Interviewer: What is the target?

Designer: It is a putative NAD(P)H nitroreductase from Pseudovibrio, or possibly one domain of it.

Interviewer: The target sequence is MNAQQLVEIIRTRTSAPLRHMSPPGPNADELKLIVEAAAAAPDHGRLHPFRIMEIPADARNALGALFEEGVKAAHEAPTEEALSRAREKAQRGPVLLVLVGCFHGADETSIPKYEQMISAGTALQNMVLVAHTLGYASRITSGTTARSAIFHKGLGLSENEEFLCFISLGKVDEARPAKGRQEVQEIFSVWSPE

The starting design, a 94-residue minibinder, is HLTKEEREMKKIVEWYLKKFAKNPDNPAKRKDLVLDLLDLYAREKEYKEMMEMLALVIKEMGVSKEDAEEVIRLLKENYPIVKEDEEYFGSWQQ

In silico complex, binder last:
Amino acid sequence: MNAQQLVEIIRTRTSAPLRHMSPPGPNADELKLIVEAAAAAPDHGRLHPFRIMEIPADARNALGALFEEGVKAAHEAPTEEALSRAREKAQRGPVLLVLVGCFHGADETSIPKYEQMISAGTALQNMVLVAHTLGYASRITSGTTARSAIFHKGLGLSENEEFLCFISLGKVDEARPAKGRQEVQEIFSVWSPE
Amino acid sequence: HLTKEEREMKKIVEWYLKKFAKNPDNPAKRKDLVLDLLDLYAREKEYKEMMEMLALVIKEMGVSKEDAEEVIRLLKENYPIVKEDEEYFGSWQQ
Repeated sequence: MNAQQLVEIIRTRTSAPLRHMSPPGPNADELKLIVEAAAAAPDHGRLHPFRIMEIPADARNALGALFEEGVKAAHEAPTEEALSRAREKAQRGPVLLVLVGCFHGADETSIPKYEQMISAGTALQNMVLVAHTLGYASRITSGTTARSAIFHKGLGLSENEEFLCFISLGKVDEARPAKGRQEVQEIFSVWSPE
Repeated sequence: HLTKEEREMKKIVEWYLKKFAKNPDNPAKRKDLVLDLLDLYAREKEYKEMMEMLALVIKEMGVSKEDAEEVIRLLKENYPIVKEDEEYFGSWQQ
């Protein structure tokens, strides 16, 4: 595989609409490959600043209850329709992963948190690229509800851990066109000391 | 004359309207397609800009009067709801 072929794989990976994502998601062997790709991410200080957690199919109702509690915490009098939509969102995505940040503070390392977050981000991209080569569409989601204290506790995250995002994996009939990608000259320049 | 961002958004609107037209007997899928389109616009653009782009694409593709009216009805009905949900459940683009 040459560089142009790899760039084409990267360029053709797009975020898929969750409402049209269907079974199957990756099987156990495929998930192993996806997580191996995450483990290959660059990691300043070898701090291991992230982990991957799967929300299994039999836990989706419990996740829905957490989403509902998050809406109740953020909105004084949510409608039953809003609560029902929150519960339904937990059922989306045939395979659902959580990227968890496992960050080390200044008492443990001189390596700043933002470098640890960059490492987690490179792991995330490795995962969605491998999923793409396996034939799976992906969608990354997050949001203020998922970053709430209720959600942190409900996911069983430890004190130094942070919810970063969900990764939904499944099949779609056809890829949606990409939007908002920059041209090379918009993101690349040569430094001039003058 | 359309900016690069507007041309890219136009392609996405065309993609959704094409799929909408291909599913005339599936009202649940037609609603889901409109909800997905709203999710994109609610996070990136004002409602007015969305309706202007939609009108452009409807005209250019020759979308039937019936389909155009249904898309617009679904958009108007669901925009406030999708806007509220996006504040809680952010979705990454690209």

Where is the site?

Designer: It spans a hydrophobic patch around the target's F67 and V71, the stretch from R139 to T145, and charged segments around R19 and from E174 to E186. All structures and binding outcomes here come from computation, not measurement.

Interviewer: The first candidate mutates the binder with I12->F, D32->A and F89->M. What happens?

Designer: Predicted affinity is lower, so the starting design remains our reference, the best so far. Originally, I12 rests against the target's K179, D32 against its R19, and F89 against its F67, V71, A86, K89 and T145. Flexible methionine may fill that space less well than a ring, but the candidate has no reliable pose to check.

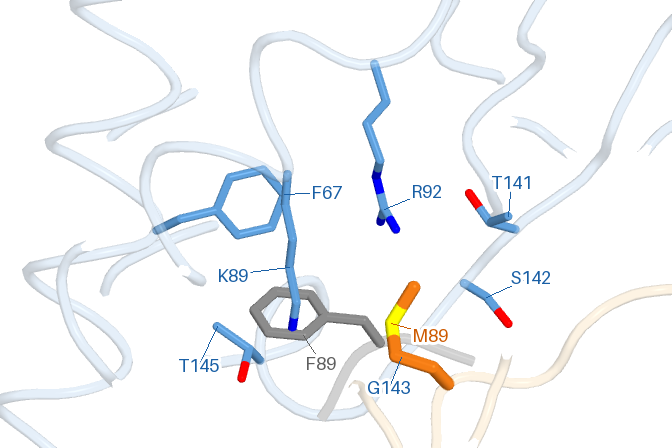
F89->M is shown near the target's F67, K89 and T145, with the old side chain gray, the new one orange and target residues blue. Only one of the repeated predictions is pictured each time, with dashes for its possible hydrogen bonds; some don't hold up in repeat predictions, and the text doesn't count them.

Interviewer: What about E8->D, K29->R and Q94->G?

Designer: Predicted binding is weaker. In the reference, E8 touches the target's K179 and G180, K29 meets its H20, and Q94 lies against its R181. Glycine could loosen the binder's tail, but this candidate's placement is too uncertain to show a cause.

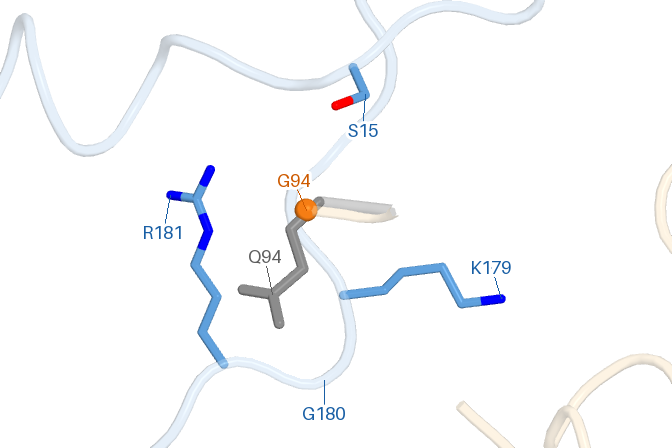
Q94->G is shown with the target's S15, K179, G180 and R181.

Interviewer: And E84->Q in helix 4, with Q94->N at the C-terminus?

Designer: Predicted affinity increases greatly, and this becomes the reference. Q84 replaces a salt bridge to the target's R85 with a hydrogen bond. The shorter N94 keeps backbone hydrogen bonds to the target's R13 and S15, and bonds to R181 and the K179 backbone instead of G180. The tail may fit more closely, though neither mutation can be credited alone.

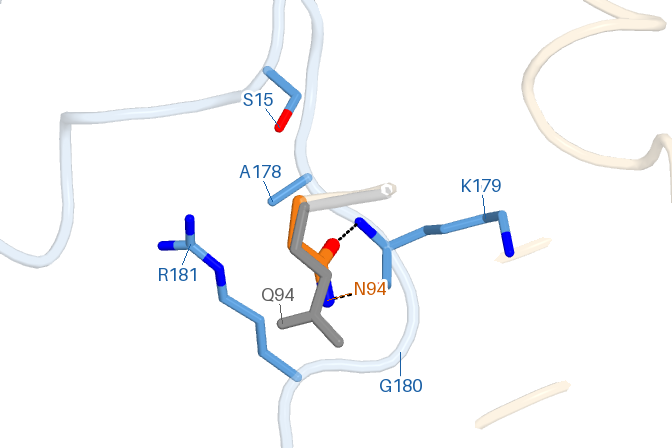
Q94->N is shown with the target's S15, K179, G180 and R181.

Interviewer: How do K4->R, I81->R and E87->K fare?

Designer: The combination is computed to be unfavorable. R4 keeps the salt bridges to the target's E183 and E186 but loses the hydrogen bond to the R181 backbone. R81 puts positive charge beside the target's R85, probably causing repulsion. K87 only grazes the target's T144, where E87 makes backbone hydrogen bonds.

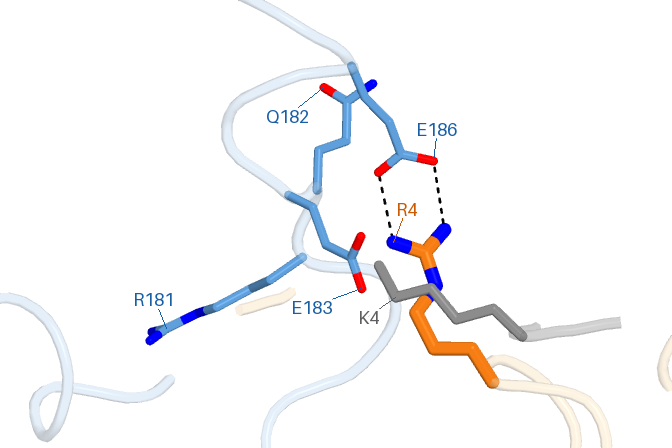
K4->R is shown with the target's R181, E183 and E186.

Interviewer: What comes of E49->I, I81->T and Y88->L?

Designer: Predicted binding is stronger, and all three carry forward. Position 49, in helix 3, has no lasting target contact either way, and T81 leans on the target's R85 as isoleucine does. L88 retains tyrosine's contacts with the target's V71 and H75 and adds packing against T145. Compact leucine may suit this patch, but its contribution is not isolated.

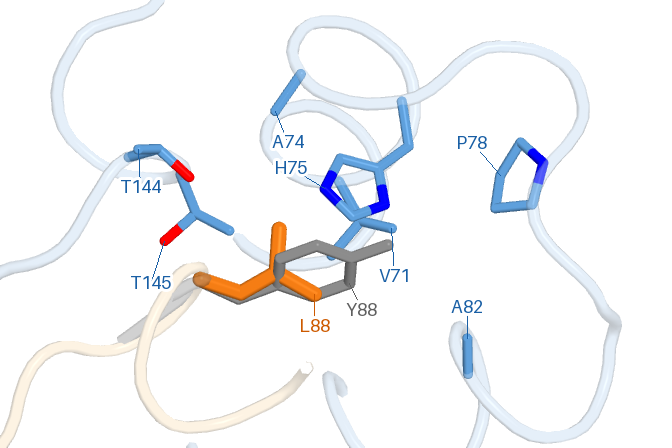
Y88->L is shown with the target's V71, H75, T144 and T145.

Interviewer: In helix 1, what do K4->S and Y16->W do?

Designer: They lower predicted affinity. Short, uncharged serine gives up lysine's salt bridges to the target's E183 and E186. Tryptophan loses tyrosine's contact with the target's P177, as do the binder's I12 and W15, suggesting that the helix sits less snugly.

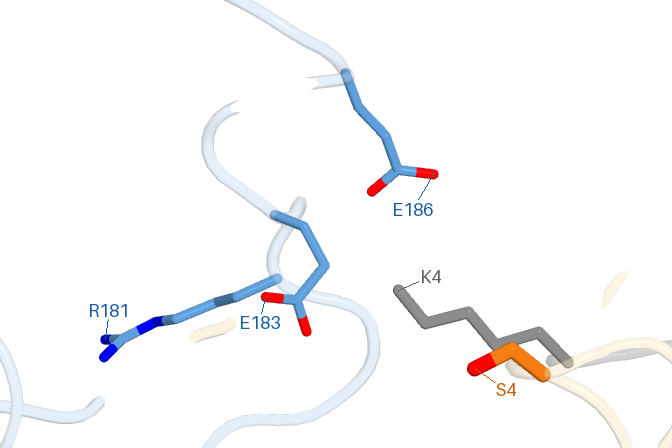
K4->S is shown with the target's R181, E183 and E186.

Interviewer: What about V57->A and L88->D?

Designer: Predicted affinity decreases. Neither residue at 57 holds a target contact, although alanine could affect the binder's own packing. D88 gains a hydrogen bond to the target's H75 but loses leucine's contact with V71. A carboxylate is probably costly to bury against that hydrophobic surface.

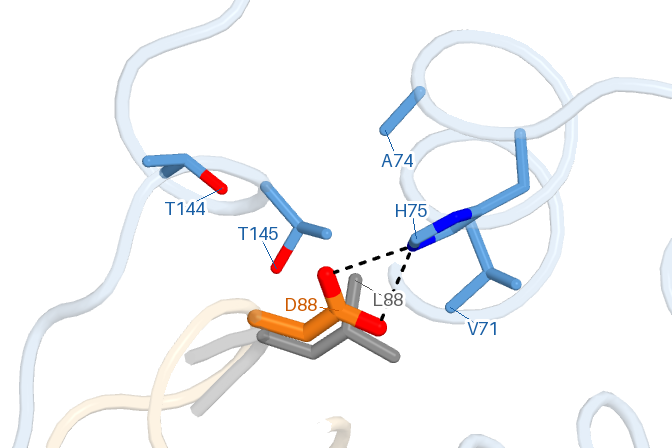
L88->D is shown with the target's V71, H75 and T145.

Interviewer: And E86->A alone, in helix 4?

Designer: Predicted affinity is essentially unchanged, so the reference keeps E86. Neither side chain consistently reaches the target, which probably explains why removing the charge matters so little.

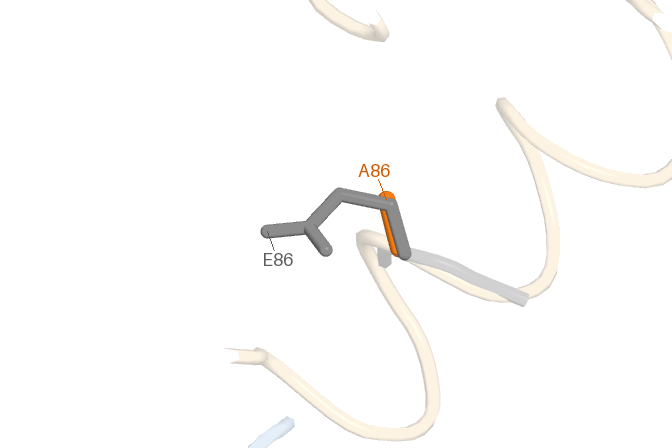
E86->A is shown, with no target residue near enough to draw.

Interviewer: How does E8->N, in helix 1, compare?

Designer: It is computed to be favorable, and N8 joins the reference. Like glutamate, asparagine lies against the target's K179 and hydrogen bonds to the G180 backbone, so its own contacts do not explain the gain. Elsewhere, the binder's K4, L40 and W92 pick up packing against the target's E183, K179 and T141, respectively, perhaps reflecting better seating.

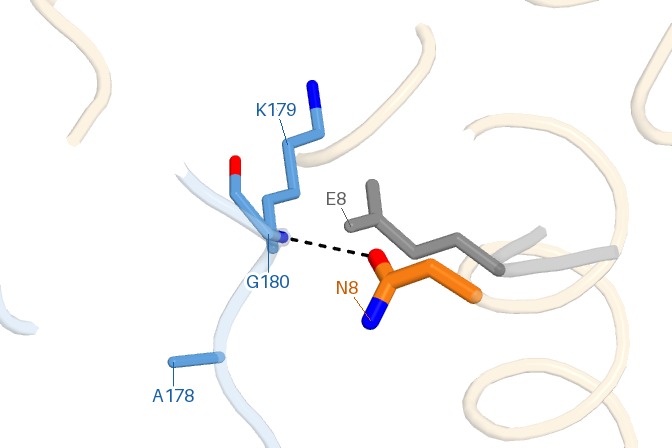
E8->N is shown with the target's A178, K179 and G180.

Interviewer: What follows from E46->D, E87->K and L88->Q?

Designer: This candidate has weaker predicted binding. The shorter D46 loses glutamate's salt bridge to the target's K179. Positions 87 and 88 keep their backbone hydrogen bonds, but polar Q88 loses leucine's packing against the target's V71, H75 and T145. Either loss could contribute.

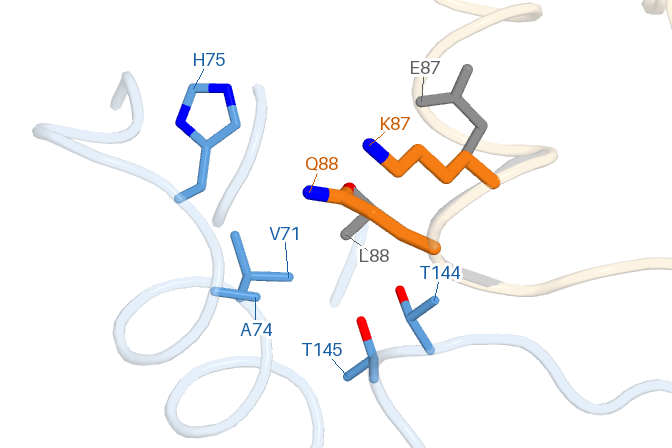
L88->Q and E87->K are shown with the target's V71, H75, T144 and T145.

Interviewer: And E46->I, F89->I and G90->V?

Designer: Predicted affinity is far lower. Isoleucine cannot reproduce E46's salt bridge to the target's K179 or F89's flat ring against its F67. Valine restricts the backbone where G90 hydrogen bonds to the target's S142. These are only possible causes, since no dependable pose emerges.

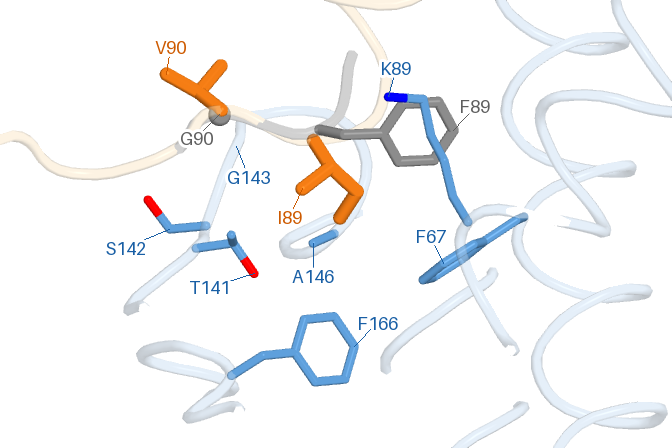
F89->I and G90->V are shown with the target's F67, K89, S142 and G143.

Interviewer: What does D36->N do in helix 2?

Designer: It decreases predicted affinity. D36 forms salt bridges with the target's R19 and R176 and hydrogen bonds to its H20, whereas N36 merely rests against H20. The side chains are similar in size and this is the only mutation, so the negative charge appears to matter.

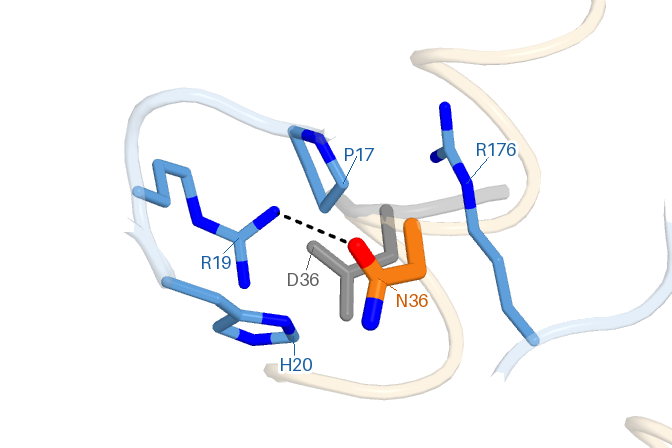
D36->N is shown with the target's R19, H20 and R176.

Interviewer: How about F89->Y with G90->Q?

Designer: The pair is computed to be strongly unfavorable. Y89 keeps most of phenylalanine's contacts but loses the target's V71. Q90 retains the backbone hydrogen bond to the target's S142 and adds a side chain against G143. The hydroxyl or the added bulk may fit poorly, though these modest contact changes hardly explain so large a drop.

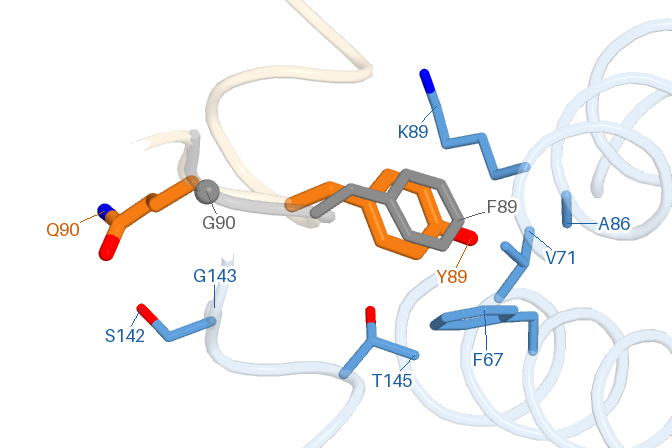
F89->Y and G90->Q are shown with the target's F67, V71, S142 and G143.

Interviewer: What happens with Y41->E, F89->P and G90->P?

Designer: Predicted binding is much weaker. The mutations remove the rings that meet the target's K179 and F67. Proline also lacks a backbone NH and constrains the chain, which could disrupt the end of helix 4 and position 90's pairing with the target's S142. The model gives no trustworthy pose to confirm this.

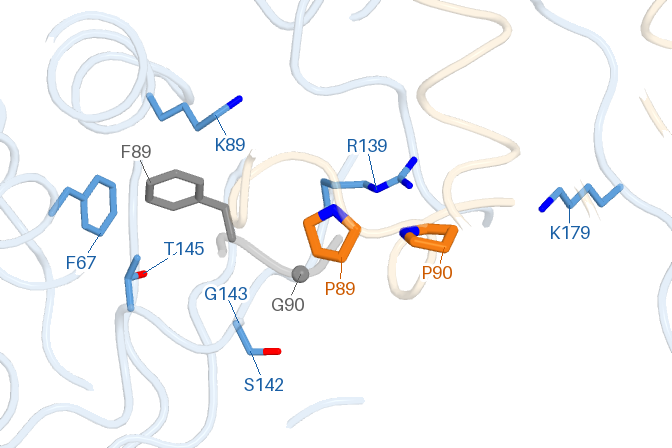
F89->P and G90->P are overlaid on the reference's pose, near the target's F67, K89, S142 and G143.

Interviewer: And K4->N with Y16->D?

Designer: Predicted affinity decreases sharply. N4 loses lysine's contacts with the target's R181, E183 and E186, while D16 loses tyrosine's packing on its P177. As with serine and tryptophan at these positions, helix 1 seems to lose its grip, and the two effects cannot be separated.

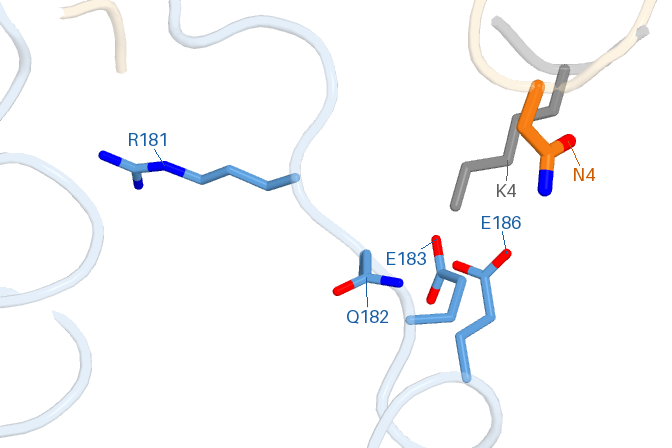
K4->N is shown with the target's R181, E183 and E186.

Interviewer: Which design is best overall?

Designer: The one carrying E8->N, E49->I, I81->T, E84->Q, Y88->L and Q94->N. Its predicted affinity is far higher than the starting design's, and its interface is modelled with confidence.

Its sequence is HLTKEERNMKKIVEWYLKKFAKNPDNPAKRKDLVLDLLDLYAREKEYKIMMEMLALVIKEMGVSKEDAEEVIRLLKENYPTVKQDEELFGSWQN

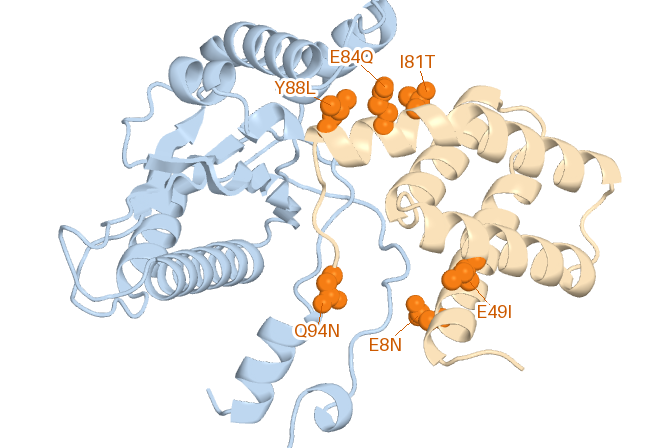
The whole final complex is shown with the target pale blue, the binder pale orange and side chains that differ from the start as orange spheres.

Interviewer: What does this target want from a binder?

Designer: The predictions favor hydrophobic L88 and F89 against the target's V71 and F67 patch, followed by G90 and a tail whose backbone pairs with the target's S142 and I140, with W92 packing alongside. They favor neutral amides at binder positions 8, 84 and 94, though only N8 is assessed alone.

They also favor complementary charges with enough reach: binder K4 for the target's E183 and E186, D36 for its R19 and R176, and E46 for its K179. Binder Y16 supplies a ring against the target's P177.

The clearest thing to avoid is neutralizing D36. From combined mutations, the predictions also caution against replacing F89 or G90, putting a polar side chain at 88, shortening K4 or E46, and placing positive charge beside the target's R85.